The binder covers a mixed surface on a histidine kinase from Mucilaginibacter: an exposed β-strand and the faces of neighboring helices. At the start, the binder's fourth strand pairs with that target strand, while its first helix and fifth strand lie against the adjacent helical surface. All structures and binding effects described here are computed predictions, however plausible, and none has been measured.

Target: MSVIFLEDKMRKVAEQESRVRKSVFRHWEAERKRMADVLQEDIAQLVAIAKIKLSESNAVDVDNCLAMALKQLNRLSFEMKPQILEHFGLAAALQELIAHNVSAAADYSITHVTELPEDMDPLMEAAIFRLIQDVLGNLLSLKLRALNFEINREDECIAIKSLITVDSFNGEASSRLTEQALTKNIVHIMYLFDAEATFLFHNDYKVEMTIHLNEKHLH

Starting binder: MKTIFYFEDDDGSPLYVEEEYDEENGETIYHFRPLSPVSLDEFHRLFRKARRYVPEDGGDYGNFELTIRLLRFDSDDDDDDLFFIFFLRIPNL

Computed backbone of the complex, before any changes:
């Protein structure tokens, strides 16, 4: 291997790492803007309407507006969980994310793997959190019996396995599941990490969705 | 052994189909893939079409596998359509 070939390979790796960091940062800036818009356009408006209803002596409408504002504020607070990730690590952030969503749904169980891979790049941890957050949010719109996550290092990749159990599975249901699991946000993360997605559909109403995020270019 | 043929519908959307016999398990495996990379919307449409080959009720041939790989764009606009290659592996008939 010539010195020129090695230098060229190192340069290409550095360029890809810089591109990934820029894209992750841009994604987080977009999320901060969306959160700011929710605060300004939704929550502040509900509070303003509540003030108007108070001047009209309509206590029921005031209470309803404030209850809706508090509900939206609580939802937004949970969406800001990336700060928990930075201070308490990925395992704590995922546990909180899953616990919040399980309490909102009555007819299924959700667990996660608590033994996470060691020494992950912060960008990889952020990507894993966003990926699971989106998958969980999207799949909860379906009638699931169970949803479990496993996260393991496999060679040069981090494998995120989603173990999904449904009541019945037909062609339309499997297509709907795939559409909910592969949204533009998730595909964008997959593209940034040179990812591969595999769905294994079982006859016993189980789906194993595995997304392999390539870790090679982050170290 | 592999047998290659095309699967077409009224829209002229081609799917490349390969047939492989797995002697170890005594199974015939069908591999579906597009002839060229496709957009996300077209992937969903083609998968829905190919999925109709998988038995839905009472079959002994329940397991199938879908693998999706993305192709990189040369566009300056990162929000353009991404291209997909997918492989749908369906064991048995």
């Amino acid at each position: 291997m010539s010195v020129i070939f090695l230098e060229d390979k190192m340069r290409k790796v550095a360029e890809q790492e810089s591109r990934v960091r820029k894209s992750v940062f841009r994604h987080w800036e977009a999320e901060r803007k969306r959160m700011a818009d929710v605060l300004q356009e939704d929550i502040a408006q509900l509070v303003a309407i509540a003030k108007i209803k108070l001047s009209e002596s309509n206590a029921v409408d005031v209470d309803n507006c404030l209850a809706m504002a508090l509900k939206q504020l609580n939802r937004l607070s949970f969406e800001m969980k990336p700060q928990i990730l930075e201070h308490f690590g990925l395992a704590a952030a995922l546990q909180e994310l899953i616990a919040h969503n399980v309490s909102a749904a009555a007819d299924y169980s959700i667990t996660h793997v608590t033994e996470l891979p060691e020494d992950m790049d912060p960008l990889m941890e952020a990507a894993i959190f966003r990926l699971i957050q989106d998958v969980l949010g999207n799949l909860l719109s379906l009638k699931l019996r169970a949803l479990n996550f496993e996260i393991n290092r496999e060679d040069e990749c981090i494998a995120i396995k989603s173990l999904i159990t449904v009541d019945s599975f037909n062609g339309e249901a499997s297509s709907r599941l795939t559409e909910q699991a592969l949204t533009k946000n998730i595909v964008h993360i997959m593209y940034l990490f040179d990812a591969e997605a595999t769905f294994l559909f079982h006859n016993d109403y189980k789906v194993e969705m595995t997304i392999h995020l390539n870790e090679k270019h982050l170290h | 052994m592999k047998t290659i043929f095309y699967f077409e519908d009224d829209d002229g959307s081609p799917l490349y189909v390969e047939e492989e016999y797995d002697e170890e398990n005594g199974e015939t495996i069908y591999h579906f893939r597009p002839l060229s990379p496709v957009s996300l919307d077209e992937f969903h449409r083609l998968f829905r079409k190919a999925r109709r080959y998988v038995p839905e009720d009472g079959g002994d041939y329940g397991n199938f596998e879908l693998t999706i790989r993305l192709l990189r764009f040369d566009s300056d606009d990162d929000d353009d359509d991404l291209f997909f290659i997918f492989f749908l592996r369906i064991p048995n008939l």

Each step makes substitutions in the running best, which is initially the starting binder.

Problem: What does R69K do in the binder's fourth strand?

Solution: Predicted binding is unchanged. Arginine only grazes target A195 and E196, while lysine rests against E196. Both are long and positive, which may make them interchangeable beside this acidic residue. R69 stays.

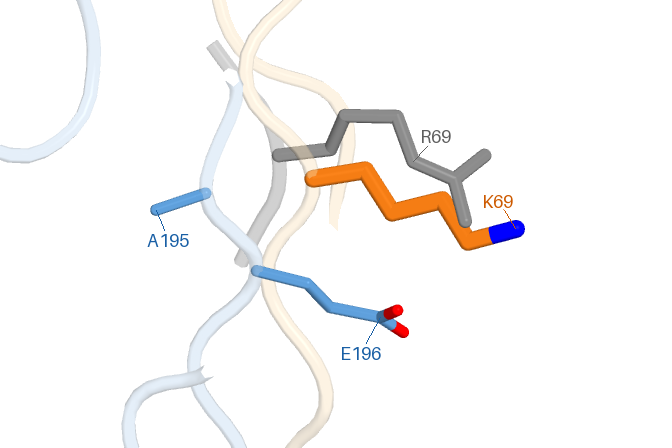
R69K beside target A195 and E196, with the old side chain gray, the new one orange and target residues blue. Throughout, dashed lines are the polar contacts of just the one model drawn; the description keeps to bonds found in a majority of the models.

Problem: How does N63D+I68M+F84E compare?

Solution: It ranks about level and is not kept. In a binder loop, D63 hydrogen-bonds to target H202 instead of the N203 backbone. M68 retains strand pairing with target A197 and contact with L182 but leaves F199, and E84 gives up target V187. These hydrophobic contacts may be dispensable, or gains elsewhere may offset them.

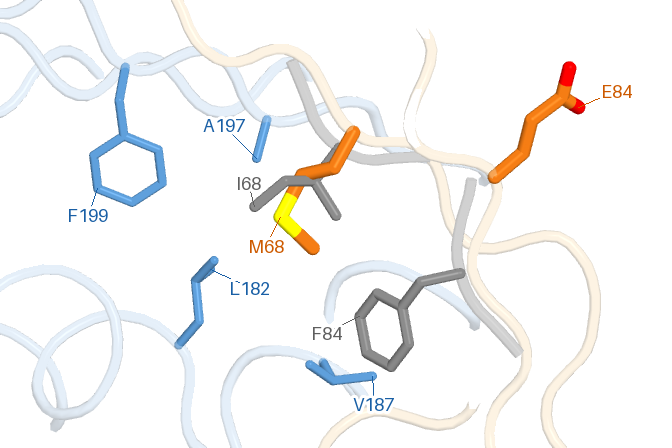
I68M and F84E near target L182, V187, A197 and F199.

Problem: What follows from L82F in the fifth strand?

Solution: Predicted binding is improved. Leucine touches target V187 and Y191, and phenylalanine also reaches H188. The broader ring probably covers this partly aromatic helix face better. L82F joins the running best.

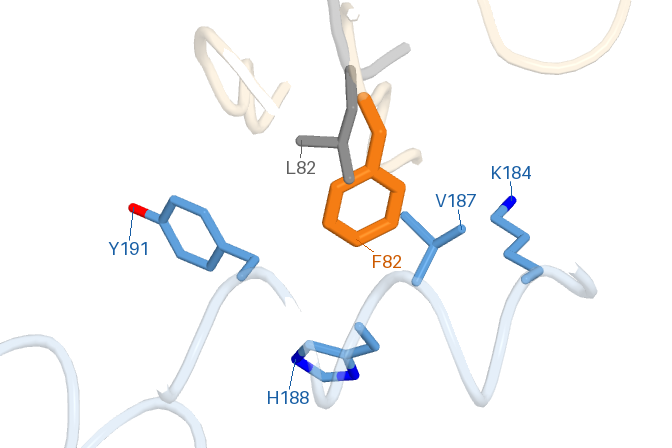
L82F with target K184, V187, H188 and Y191.

Problem: How does L66S+I68V fare in the fourth strand?

Solution: It underperforms in silico and is dropped. Backbone pairing survives, but both smaller side chains lose target F199. Since I68M lost that contact in a neutral step, the polar serine is the likelier culprit, though it is not tested alone.

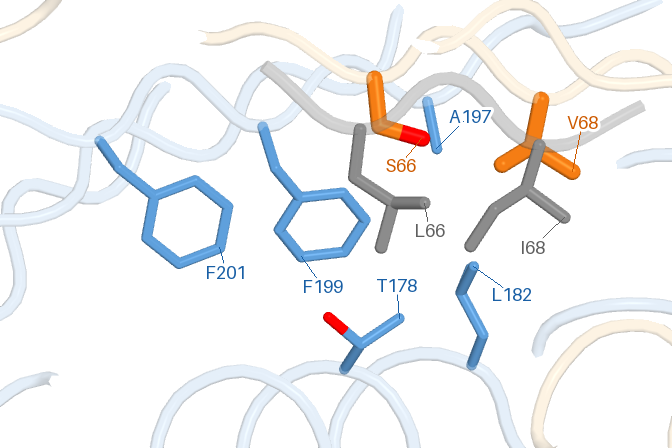
L66S and I68V with target T178, L182, A197, F199 and F201.

Problem: Where does S39D+H44Y+L66M rank?

Solution: Far lower, so it is discarded. Binder position 39 makes no lasting contact either way. Y44 adds target T178 to histidine's contact with E179, and M66 still meets F199. Binder N63 loses its hydrogen bond to target H202, but the contacts hardly explain so large a fall.

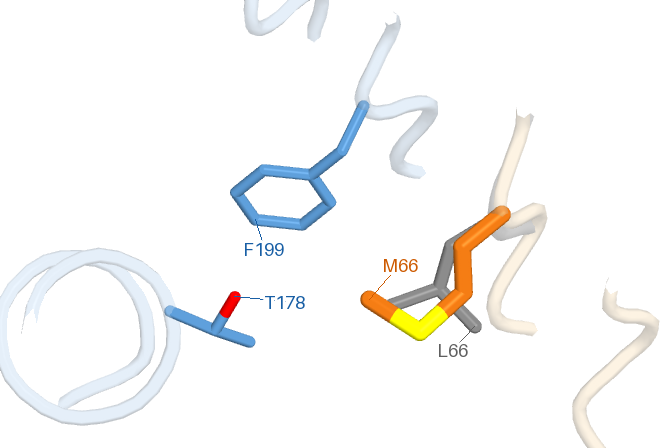
L66M near target T178 and F199, with the old binder laid onto the new pose.

Problem: What is the effect of R48S+R52Y in the first helix?

Solution: Predicted binding is reduced, and both arginines stay. R48 forms a salt bridge with target E179, whereas the short, neutral serine only brushes S175. Position 52 stays off the target, so the lost charge pair is the most plausible cause.

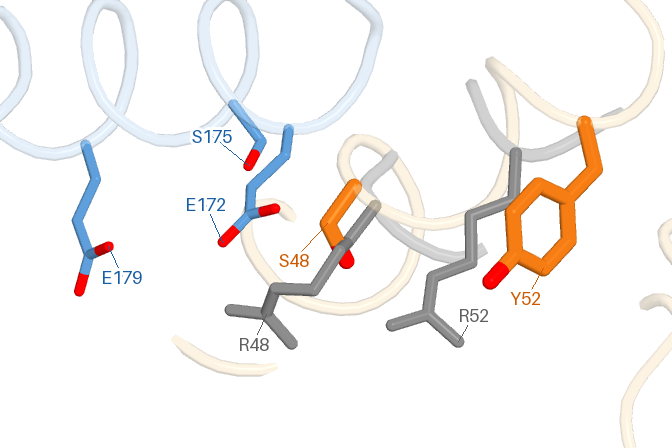
R48S and R52Y near target E172, S175 and E179.

Problem: What comes of L40M+L66F+L70M?

Solution: The design ranks lower and is set aside. Binder M40 adds target K184, F66 adds T178 and F201, and M70 adds V187. Meanwhile binder I68 loses target F199, perhaps crowded out by the new ring. Touching more residues need not mean fitting better.

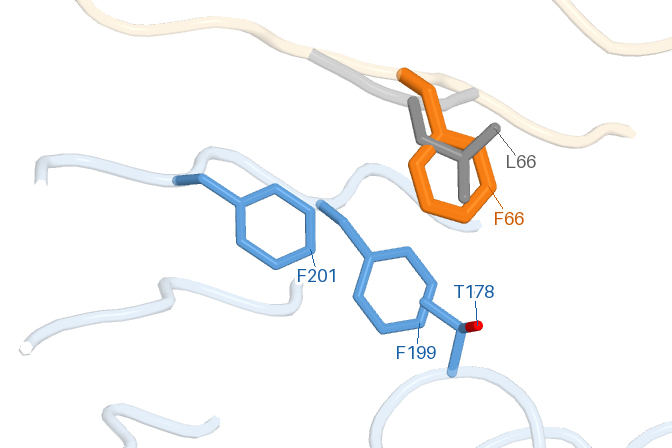
L66F among target T178, F199 and F201.

Problem: How does H44N+F47Y+F82D perform?

Solution: It underperforms by a wide margin in silico and is dropped. No reliable pose emerges, so its contacts are unknown. Previously binder H44 met target E179, F47 met S175, T178 and F201, and F82 covered V187, H188 and Y191. A charged aspartate on that last, largely nonpolar patch could be costly, but any of the substitutions may contribute.

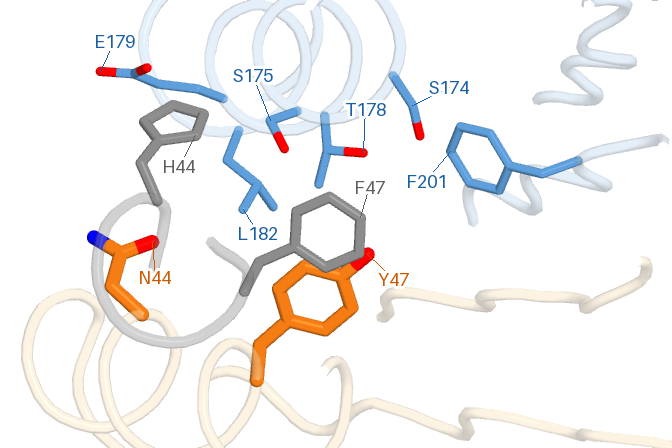
H44N and F47Y with target S174, S175, T178, E179, L182 and F201.

Problem: And H44K+F47I+N63E?

Solution: It outperforms the running best in silico, and all three substitutions are carried forward. Where histidine simply lay against target E179, K44 contacts both E179 and L182 and hydrogen-bonds to their backbones. Lysine's long arm and terminal amine suit exposed carbonyls near a helix end. I47 keeps only target T178, and E63 rests on H202 without asparagine's hydrogen bond. Lysine is an appealing explanation, although its effect is not isolated.

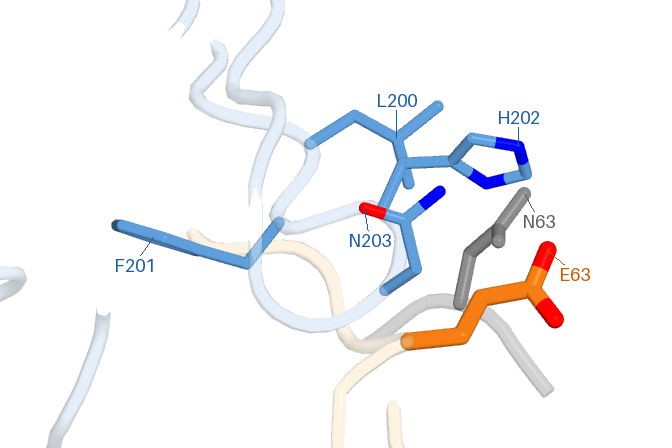
N63E beside target L200, F201, H202 and N203.

Problem: What does D41E+R72Y do?

Solution: Predicted binding is improved, and the pair enters the running best. Binder position 41 has no steady contact before or after, and tyrosine lies against target Q16 just as arginine did. Removing a positive charge that sat near target R19 in the starting design may help, but the contacts do not settle the cause.

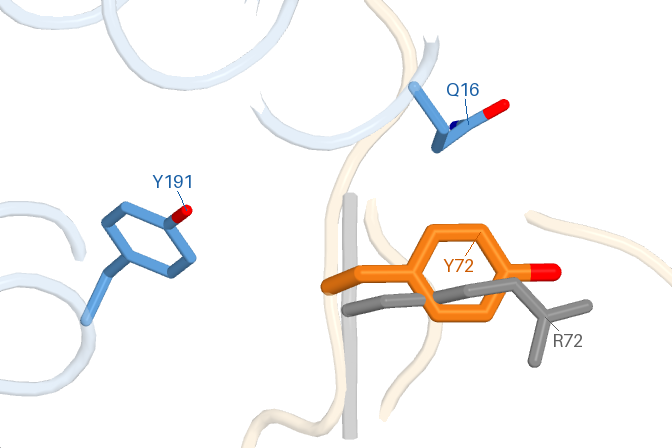
R72Y with target Q16 and Y191.

Problem: How does D57N+Y61M+R69S fare?

Solution: It ranks much lower and is not kept. In the running best, R69 now forms salt bridges with target D194 and E196, which serine trades for a hydrogen bond to E196. In the binder loop, M61 loses tyrosine's glancing contact with target N203 and D204, while position 57 stays clear. The missing positive charge probably matters, though the loop may too.

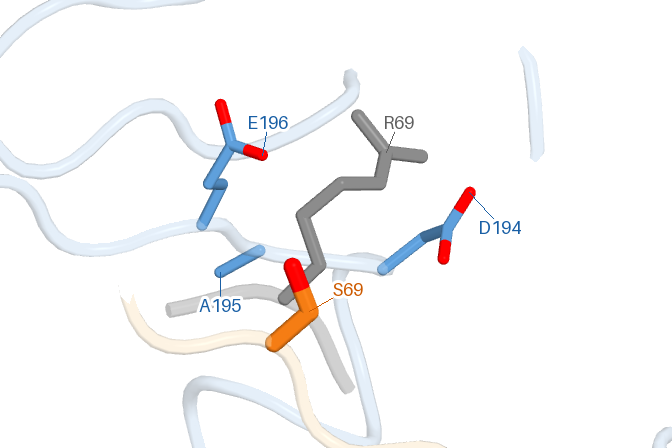
R69S near target D194, A195 and E196.

Problem: What happens with G62D, in the loop before the fourth strand?

Solution: Predicted binding is sharply reduced, so glycine stays. Glycine barely meets target F201 and H202. Aspartate contacts N203 and D204 and hydrogen-bonds to the D204 backbone, but brings like charges together. Binder K44 also loses its backbone hydrogen bonds. Repulsion, or the loss of glycine's flexibility, may shift the whole pose.

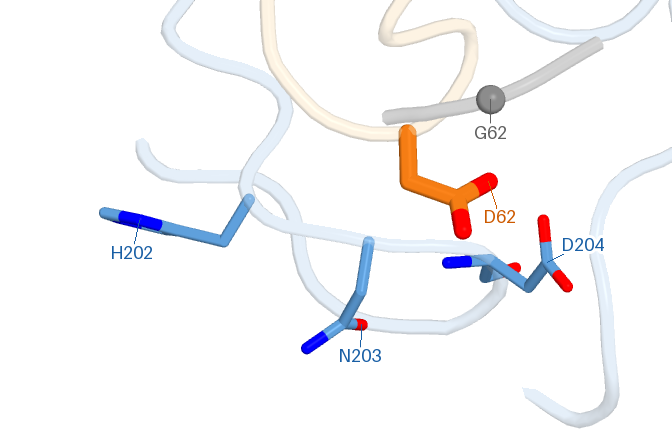
G62D near target H202, N203 and D204, with the old binder laid onto the new pose.

Problem: What about E23P+F32I, in a binder loop and the third strand?

Solution: The design underperforms heavily in silico and is discarded. Neither position touches the target before or after, yet binder K44 loses target L182 and binder F73 loses H188. A rigid proline or a smaller hydrophobic side chain may disturb the fold that supports the interface.

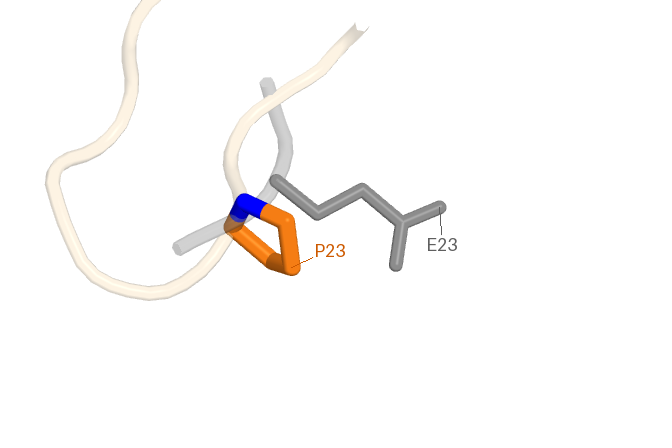
E23P in the binder, with no target residue close enough to draw.

Problem: Where does L70P+D79P, in the fourth and fifth strands, rank?

Solution: Lower, and it is dropped. P70 exchanges leucine's contact with target Y191 for V187 and M190, while position 79 has no steady partner. Binder K44 again loses its hydrogen bonds. Proline lacks a backbone NH and tends to distort strands, a plausible cost at either site.

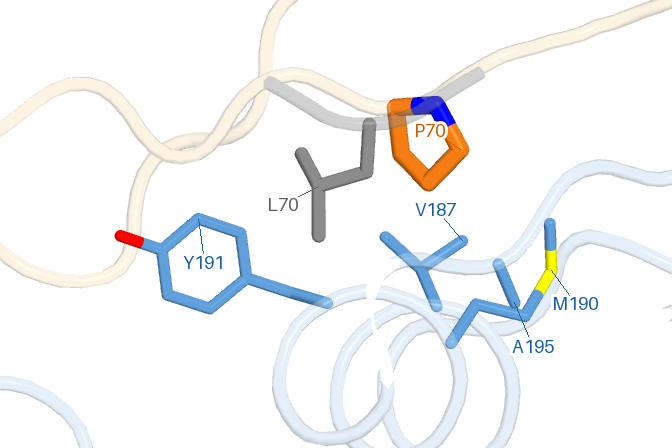
L70P with target V187, M190, Y191 and A195.

Problem: What results from R51L+D57N+D79P?

Solution: Predicted binding is greatly reduced, and none is kept. L51 adds target S174 to arginine's contact with S175, but leucine cannot hydrogen-bond to these polar side chains. Binder N57 stays clear, P79 grazes target R26, and K44 loses its hydrogen bonds. D57N and D79P each appeared in an earlier losing step, so leucine cannot be singled out.

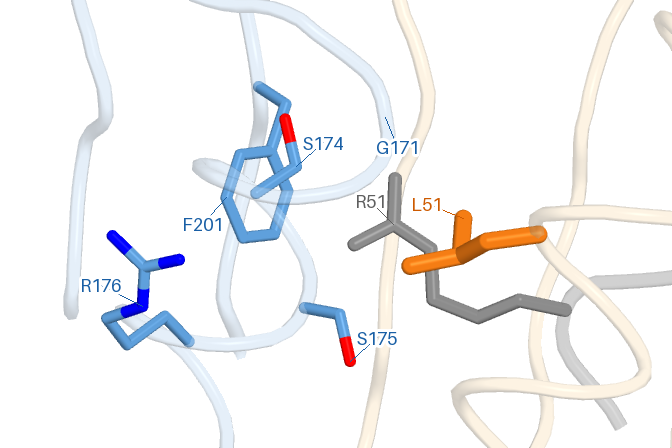
R51L near target G171, S174, S175, R176 and F201.

Problem: How does Y61D+F64K+Y72L perform?

Solution: It ranks far lower and is not adopted. K64 preserves backbone pairing and contact with target F201, but replaces an aromatic partner with a charged one. L72 loses target Q16, and D61, like tyrosine, only skims the region around target N203. Each substitution removes a ring that may support the interface or the fold.

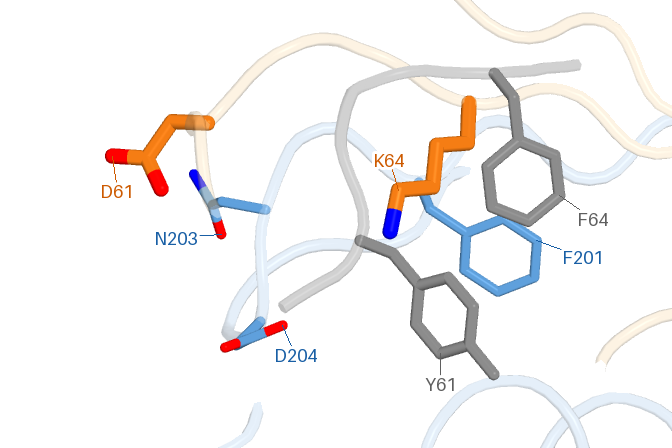
Y61D and F64K near target F201, N203 and D204.

The best design overall comes from step 10 and carries D41E+H44K+F47I+N63E+R72Y+L82F. It ranks far higher than the start, with a confidently predicted interface.

Final binder: MKTIFYFEDDDGSPLYVEEEYDEENGETIYHFRPLSPVSLEEFKRLIRKARRYVPEDGGDYGEFELTIRLLYFDSDDDDDDFFFIFFLRIPNL

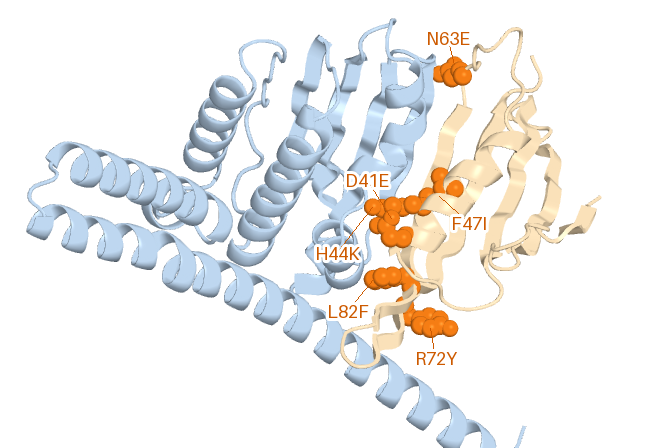
The whole final complex, with the target pale blue, the binder pale orange and side chains that differ from the start as orange spheres.

For this target, the predictions favor a binder strand whose F64, L66 and I68 pair with the backbone of target F201, F199 and A197, with hydrophobic side chains covering the target's phenylalanines. Leucine appears safest at binder 66, where every alternative came in a losing combination. Positive side chains suit the acidic spots: binder R48 faces target E179, and R69 faces D194 and E196, with lysine tolerated there earlier. Binder K44 reaches the backbone of target E179 and L182.

The target's V187, H188 and Y191 patch favors nonpolar cover, supplied by binder L40, L70, F73 and F82, with L82F the only gain traced to a single substitution. At the rim, binder Y72 meets target Q16, while D74, S75 and D80 offer polar partners to target R19, S23 and R26.

The predictions argue against aspartate at binder 62, near target D204. Less directly, they discourage prolines in strands, removing the salt bridges, charged replacements for binder F64 or F82, and assuming that positions away from the interface are free to change.